A single arginine stands at one edge of the binding site, on a run of strands where isoleucines, leucines and alanines mix with polar residues. The site belongs to a WYL domain-containing protein from Bacillaceae, the target of a 93-residue helical minibinder. Every structure and effect described here comes from computational prediction, and none has been measured.

Target sequence: MNSTFKCCLEQQTPVEIIYLAANGHITQRTILIKGINGHTVRARCLLRNQERTFKLNHILAARMVKGRRTESA

Starting binder: MSEEEKELLKELKELAKEAKKAAKKGSKEAKELAEALEELVDVAEEWSKKKKLKGKGLKIFKGLASMGKEHMKNPDESADLFRQAVENLKKML

Predicted complex (target, then binder):
């Protein structure tokens, strides 16, 4: 999982996560990682266009999103 | 076992049954979702046996049930993500 986040940060590839919030709520979000710091991931939530910090040990699942990449254009 | 716990387990079992029925005519993603929901029932039962299916634990499994219902409307590539989440909950036991 940590290597997935590093790859997504370097390539600026969206990642879809399932996150366990401190209040026990389960959410699914697509995020763009902006930084990784030991125990946390700083990222922008693409739907709300807001920056949030996520605790790594509260990310229940993560998947790299194969988005429309314009690099080949 | 509390009434809320019994109701949650019943709801999860019904949801898994519905997903399995839908998966018979469904895509690969629908089958993956159905399998993940069946696993969610098993994990919830293990949390119940360990007296963890209460308070915050109840909220977690209610949230996953709601998420599973949403995915059943249009199963897609995120079915594997849901399965991963269920597996990781098992590790938190």
């Amino acid at each position: 999982m940590n290597s997935t986040f590093k790859c997504c940060l370097e390539q600026q590839t969206p990642v879809e996560i399932i996150y366990l919030a401190a209040n026990g709520h389960i959410t699914q979000r697509t995020i763009l990682i902006k930084g990784i710091n030991g125990h946390t991931v700083r990222a922008r939530c693409l739907l709300r266009n807001q920056e949030r910090t996520f605790k790594l040990n509260h990310i229940l699942a993560a998947r790299m999103v194969k988005g429309r990449r314009t690099e080949s254009a | 076992m509390s009434e809320e716990e019994k109701e949650l387990l019943k709801e999860l079992k019904e949801l898994a049954k519905e997903a399995k029925k839908a998966a018979k005519k469904g895509s690969k993603e629908a089958k993956e979702l159905a399998e993940a929901l069946e696993e969610l029932v098993d994990v919830a039962e293990e949390w119940s046996k360990k007296k963890k299916l209460k308070g915050k634990g109840l909220k977690i499994f209610k949230g996953l049930a709601s998420m599973g219902k949403e995915h059943m409307k249009n199963p897609d590539e995120s079915a594997d993500l849901f399965r991963q989440a269920v597996e990781n909950l098992k590790k938190m036991l």

The binder begins with helix 3 against target A22 to Q28 and helix 4 against target E16 to I18 and L60 to R63. Each step mutates the parent, meaning the best binder so far, and is compared with it.

## Step 1: positions 56, 77 and 78

What does K56->Y/E77->D/S78->I do to the starting binder? Predicted binding is weaker, so the parent stays. In helix 3, binder Y56 rests on target L20 and H58, giving up the lysine's hydrogen bond to the backbone of target A22. In helix 4, the shorter D77 hardly reaches target R63, with which E77 forms a salt bridge. Binder I78 touches target Q28 but cannot make the serine's hydrogen bonds to it and to target E16. The new packing probably fails to repay these polar losses.

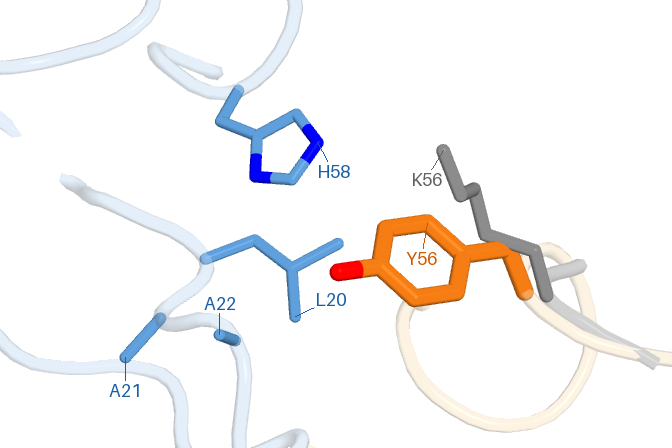
K56->Y near target L20, A22 and H58, with the old binder laid onto the new pose, the old side chain gray, the new one orange and target residues blue. Here and below, any dashes link polar atoms that lie close in one sampled model; the text counts only contacts that most of the models share.

## Step 2: positions 78 and 81

How does the binder fare with S78->Y/L81->F? It is predicted to bind much more tightly, and becomes the parent. Both mutations lie in helix 4. Binder Y78 trades the serine's hydrogen bonds for packing against target R63. Binder F81 meets the same target residues as the leucine: E16, I17, I18, Q28, A61, A62 and R63. A broad ring may cover this patch more fully, and a tyrosine suits the flat end of an arginine, but neither mutation can be credited alone.

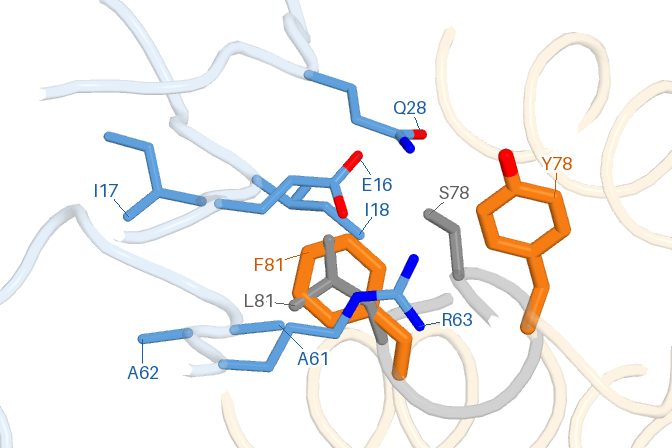
L81->F and S78->Y with target E16 to I18, Q28 and A61 to R63.

## Step 3: positions 60 and 81

What comes of I60->T/F81->H? The pair is predicted to impair binding and is dropped. In helix 3, binder T60 keeps the isoleucine's contact with target L20, touches target I26 and hydrogen-bonds to the backbone of target G24. Binder H81, however, loses the phenylalanine's contacts with target E16, I17 and Q28. A smaller, more polar ring may be a poorer cover for that patch.

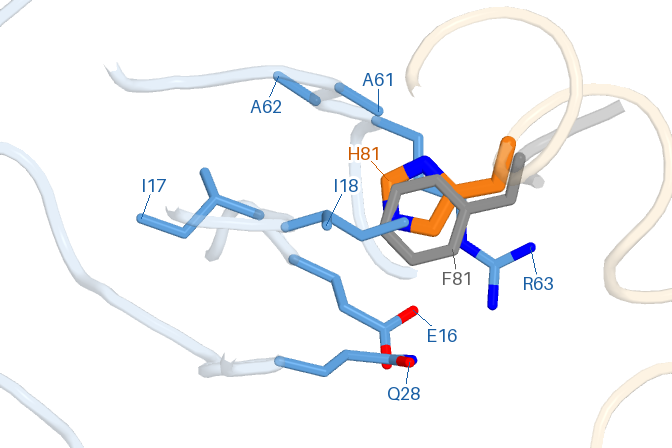
F81->H with target E16 to I18, Q28 and A61 to R63.

## Step 4: positions 64 and 67

What happens in helix 3 with L64->H/M67->S? Predicted binding is far weaker, with no reliable placement of the binder on the target, and the parent stands. In the parent, binder L64 leans on target I26, while binder M67 spans target I18, I26 and Q28. Polar replacements would plausibly leave those isoleucines without a hydrophobic partner.

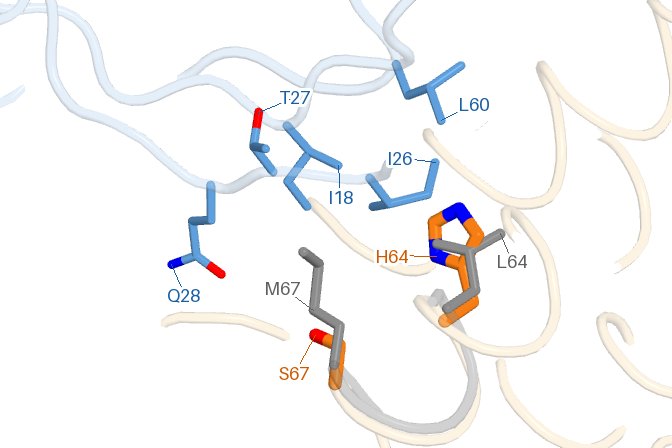
M67->S and L64->H, laid onto the parent's pose, near target I18, I26, Q28 and L60.

## Step 5: positions 81, 85 and 89

What is the effect of F81->Y/A85->I/L89->D in helix 4? The variant is predicted to bind much more weakly and is discarded. Its pose is uncertain, so only the old contacts offer clues. Tyrosine adds a hydroxyl at the heavily engaged binder position 81, and isoleucine adds bulk where binder A85 fits against target I18 and L60. Aspartate puts a charge where binder L89 grazes target L60. Any of these could be responsible.

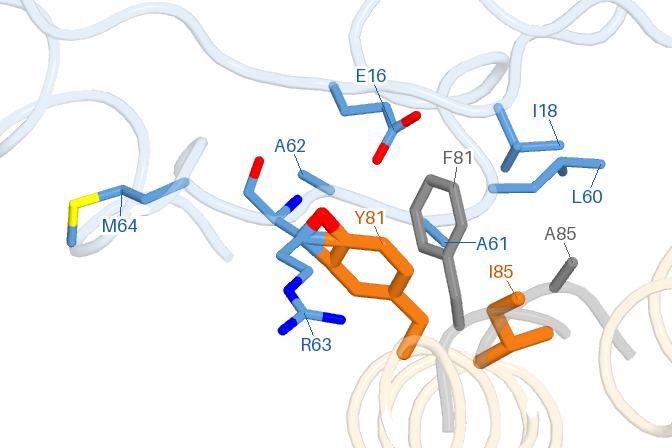
F81->Y and A85->I with target E16, I18 and L60 to M64.

## Step 6: positions 81 and 84

Where does F81->D/Q84->I lead? Predicted binding is much weaker, no trustworthy pose emerges, and the parent is kept. Aspartate replaces the binder's ring with a small negative group, likely a poor match for target I18 and the acidic E16. One helical turn along, isoleucine lacks the amide with which binder Q84 can hydrogen-bond to the backbone of target A62.

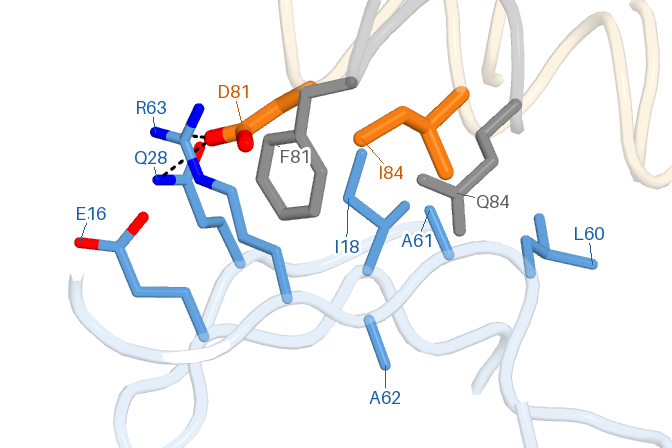
F81->D and Q84->I with target E16, I18, Q28 and L60 to R63.

## Step 7: positions 56, 64 and 92

How does K56->I/L64->E/M92->A compare with the parent? It is predicted to impair binding severely and is not kept. Binder I56 still touches target N23, but the lysine's hydrogen bond to target A22 and its packing on target G24 are gone. Binder E64 sets a charge against the nonpolar target I26. At the end of helix 4, A92 falls short of target L20, which the methionine reaches. The damage may be spread across these positions.

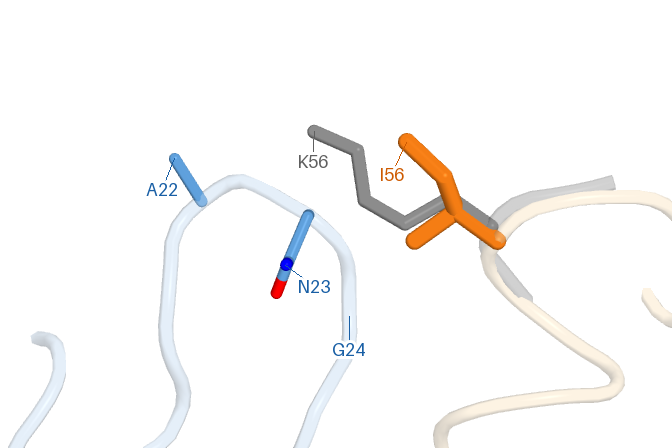
K56->I beside target A22, N23 and G24.

## Step 8: positions 56 and 84

What follows from K56->H/Q84->R? The binder is predicted to bind more weakly, leaving the parent in place. Binder H56 retains only the contact with target N23. Binder R84 merely skims target L60 to A62, whereas the glutamine packs on A61 and bonds to the backbone of A62. Both replacements can donate hydrogen bonds, yet neither recreates the old one, which suggests that reach and geometry matter.

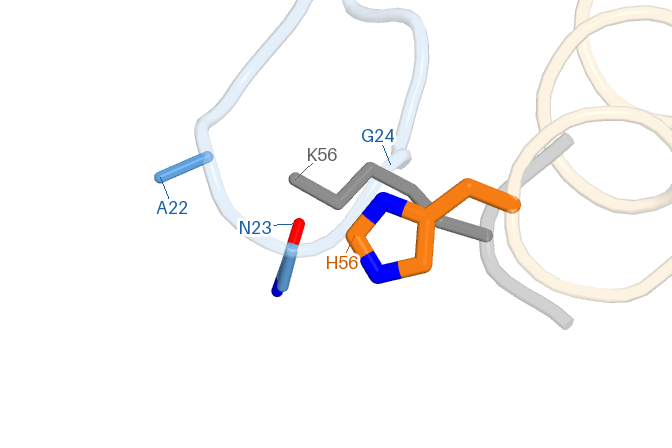
K56->H beside target A22, N23 and G24.

## Step 9: positions 60, 78 and 89

What does I60->A/Y78->G/L89->V bring? Predicted binding is weaker, and the variant is set aside. Binder A60 meets target G24 and I26 but no longer reaches target L20. Binder G78 leaves target R63 almost untouched, while V89, like the leucine, only brushes target L60. The binder also loses the hydrogen bond from H71 to target Q28 and the salt bridge from E77 to target R63. Smaller side chains probably cover too little surface, and glycine may loosen helix 4.

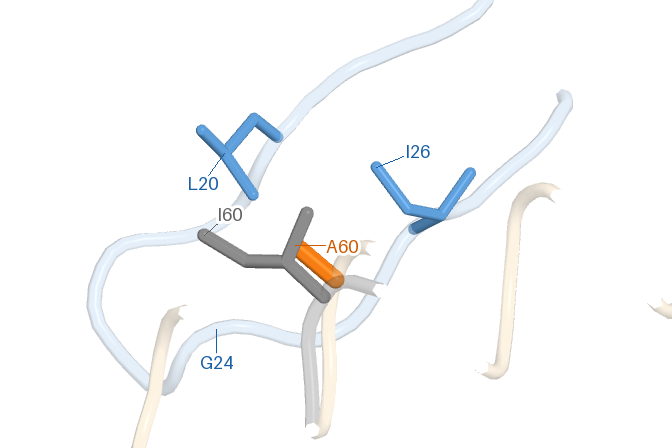
I60->A with target L20, G24 and I26.

## Step 10: position 64

What does L64->R do on its own? This mutation is predicted to impair binding, so the leucine stays. Binder R64 gives up the packing on target I26 and only grazes target I18. Binder L89 gains contact with target L60, but I60 loses target G24 and A85 loses target I18. The likely lesson is that a charged side chain sits badly beside these target isoleucines.

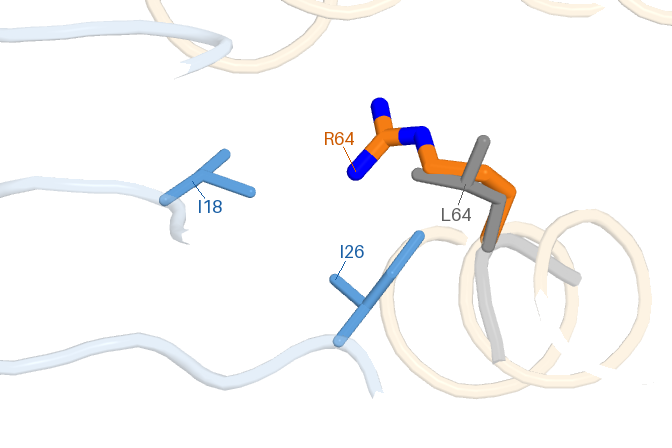
L64->R near target I18 and I26.

## Step 11: positions 63, 84 and 92

How does the design respond to G63->F/Q84->L/M92->Q? It is predicted to bind far more weakly, with no dependable pose, and the parent remains. Binder G63 in helix 3 lies close to target I26, where a ring may not fit. Leucine cannot reproduce binder Q84's bond to the target backbone, and glutamine is a more polar partner for target L20 than binder M92. These possible causes cannot be separated.

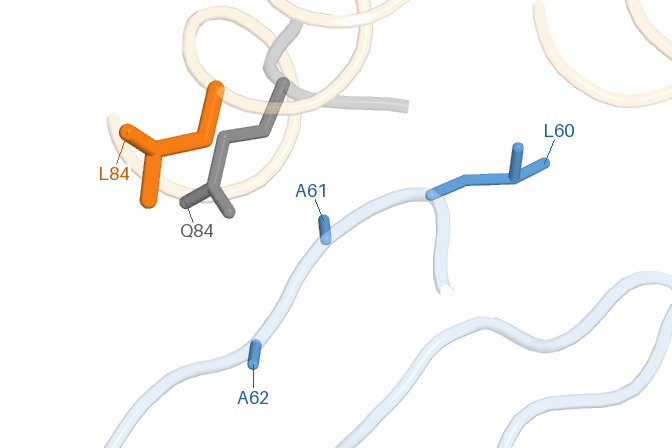
Q84->L with target L60, A61 and A62.

## Step 12: positions 71, 77 and 81

What is the result of H71->R/E77->V/F81->P? Predicted binding is far weaker, the binder's placement is unresolved, and the mutations are dropped. In the parent, binder H71 hydrogen-bonds to target Q28, E77 pairs with target R63, and F81 covers the strands. Proline is a natural suspect, since it removes the ring and can disrupt helix 4, though it is not tested alone.

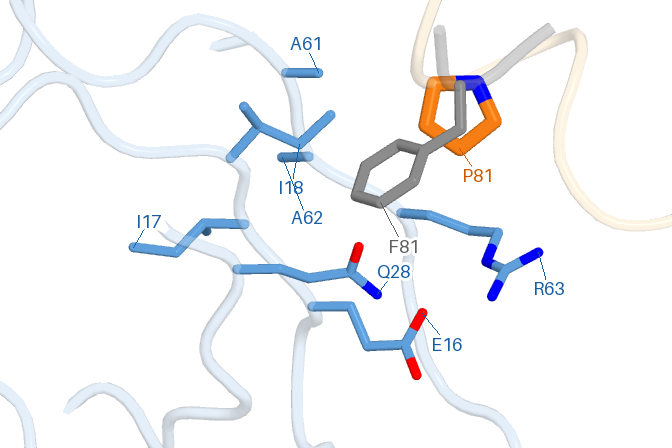
F81->P with target E16 to I18, Q28 and A61 to R63.

## Step 13: position 67

What changes with M67->I alone? Predicted binding is stronger, and this variant becomes the parent. The methionine in helix 3 touches target I18, I26 and Q28, whereas binder I67 here packs only on I18. Binder E77 also loses a backbone hydrogen bond to target R63. The contacts do not explain the gain, although a stiffer hydrophobic side chain may settle against target I18 at less cost in flexibility.

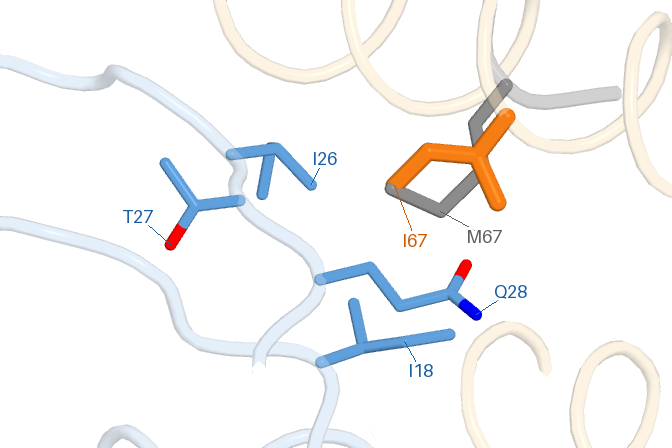
M67->I with target I18, I26, T27 and Q28.

## Step 14: positions 64, 76 and 84

Where does L64->D/D76->A/Q84->M leave the binder? It is predicted to bind much more weakly and is not carried forward. The pose shifts, and binder D64 leaves target I26 for target R29, T30 and L47. Binder M84 keeps target A61 but loses the bond to target A62, and binder K56 loses its bond to target A22. Binder position 76 has no lasting target contact either way. A charge at binder position 64 may help displace the helix.

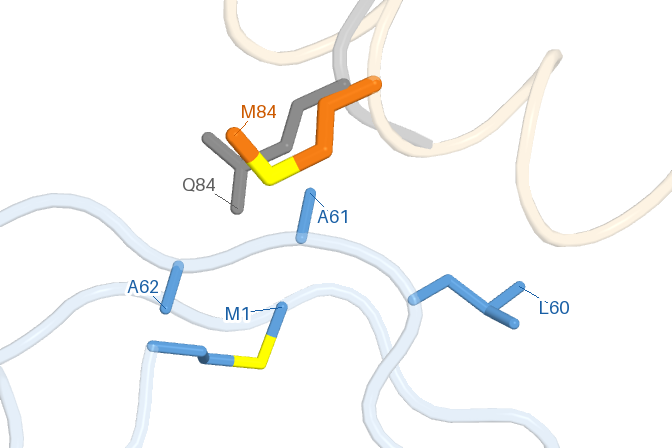
Q84->M with target M1 and L60 to A62.

## Step 15: positions 50, 64 and 77

What about K50->A/L64->M/E77->V? The set is predicted to improve binding and gives the new parent. Binder position 50, in helix 2, makes no sustained target contact before or after. Binder M64 stays nonpolar but only lightly touches target I26 and L60, and V77 gives up the salt bridge to target R63. These contacts do not account for the improvement, though they show that the salt bridge is dispensable in this combination.

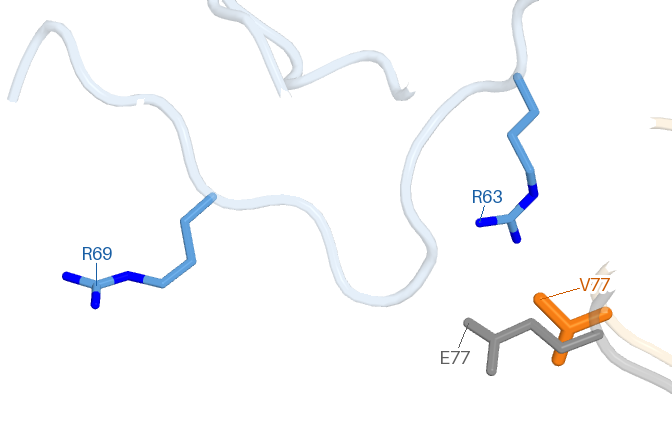
E77->V with target R63 and R69.

## Step 16: positions 56, 67 and 85

How does K56->I/I67->P/A85->P turn out? These mutations are predicted to impair binding heavily, no credible pose is found, and the parent holds. Prolines enter both contacting helices, where binder I67 packs on target I18 and I26 and binder A85 on target I18 and L60. They probably distort the helices, while isoleucine cannot supply binder K56's hydrogen bond to target A22.

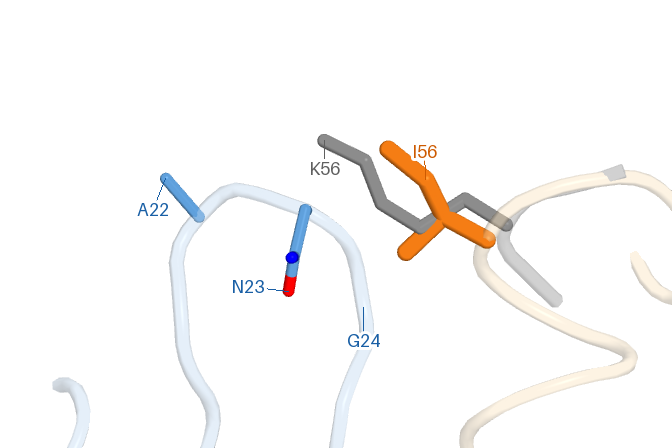
K56->I, laid onto the parent's pose, beside target A22, N23 and G24.

## Step 17: position 81

What does the single mutation F81->I do? Predicted binding is weaker, so the phenylalanine is retained. Binder I81 keeps target I18 and R63 but loses target E16, I17, Q28, A61 and A62. Nearby binder Y78 also loses its packing on target E16 and R63, along with the hydrogen bond it makes to E16 in this parent. Hydrophobicity alone seems insufficient: the ring's breadth probably covers the patch and helps position the tyrosine.

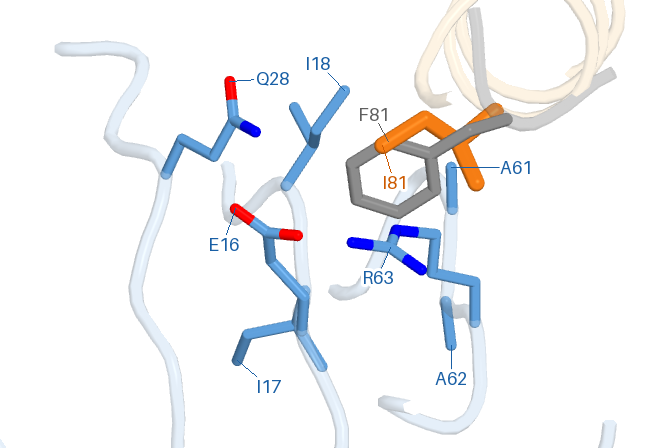
F81->I with target E16 to I18, Q28 and A61 to R63.

## Step 18: positions 59, 63 and 85

What is the outcome of K59->Q/G63->K/A85->I? The variant is predicted to bind more weakly, and the parent is kept. Binder Q59 swaps packing on target G24 for a hydrogen bond to target H25, K63 packs on target I26, and I85 keeps the alanine's partners, target I18 and L60. Yet binder I67 loses target I18 and I26, and binder I60 loses target G24. The added bulk may hold helix 3 away from the surface.

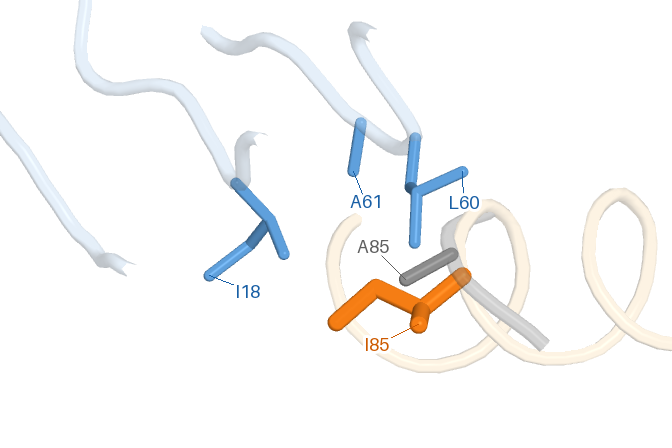
A85->I with target I18, L60 and A61.

## What the target wants

The best design comes from step 15 and carries K50->A/L64->M/M67->I/E77->V/S78->Y/L81->F. It is predicted to bind far more tightly than the starting binder, with a confidently modelled interface.

Final binder: MSEEEKELLKELKELAKEAKKAAKKGSKEAKELAEALEELVDVAEEWSKAKKLKGKGLKIFKGMASIGKEHMKNPDVYADFFRQAVENLKKML

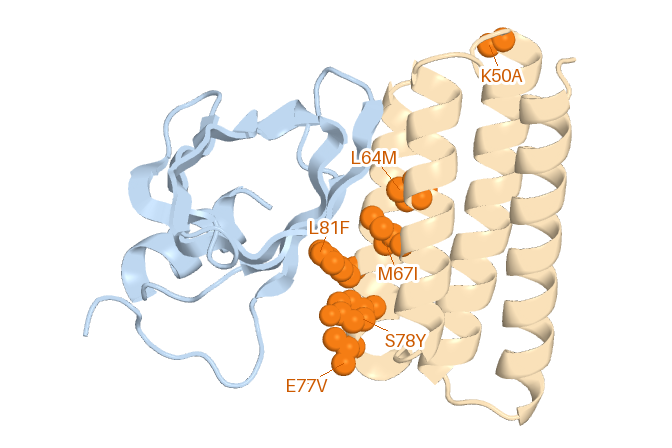
The final complex, with the target pale blue, the binder pale orange and side chains that differ from the start as orange spheres.

The predictions favor an aromatic pair in binder helix 4: F81 across target E16 to I18, Q28 and A61 to R63, and Y78 against target E16 and R63. Around it they favor nonpolar side chains, with binder I67 on target I18 and I26, I60 on target L20, G24 and I26, and M92 on target L20. Binder position 64 does best with leucine or methionine, and the small G63 and A85 appear to let the helices lie close.

The favored design also keeps hydrogen bonds from binder K56, Q84 and N88 to the backbone of target A22, A62 and L60, respectively, and from binder H71 to target Q28. Evidence for these is less direct, since none of these binder residues is mutated alone. A salt bridge to target R63 appears optional.

The predictions argue against charge at binder position 64, smaller or more polar replacements for binder F81, added bulk at binder positions 63 and 85, and proline within either contacting helix.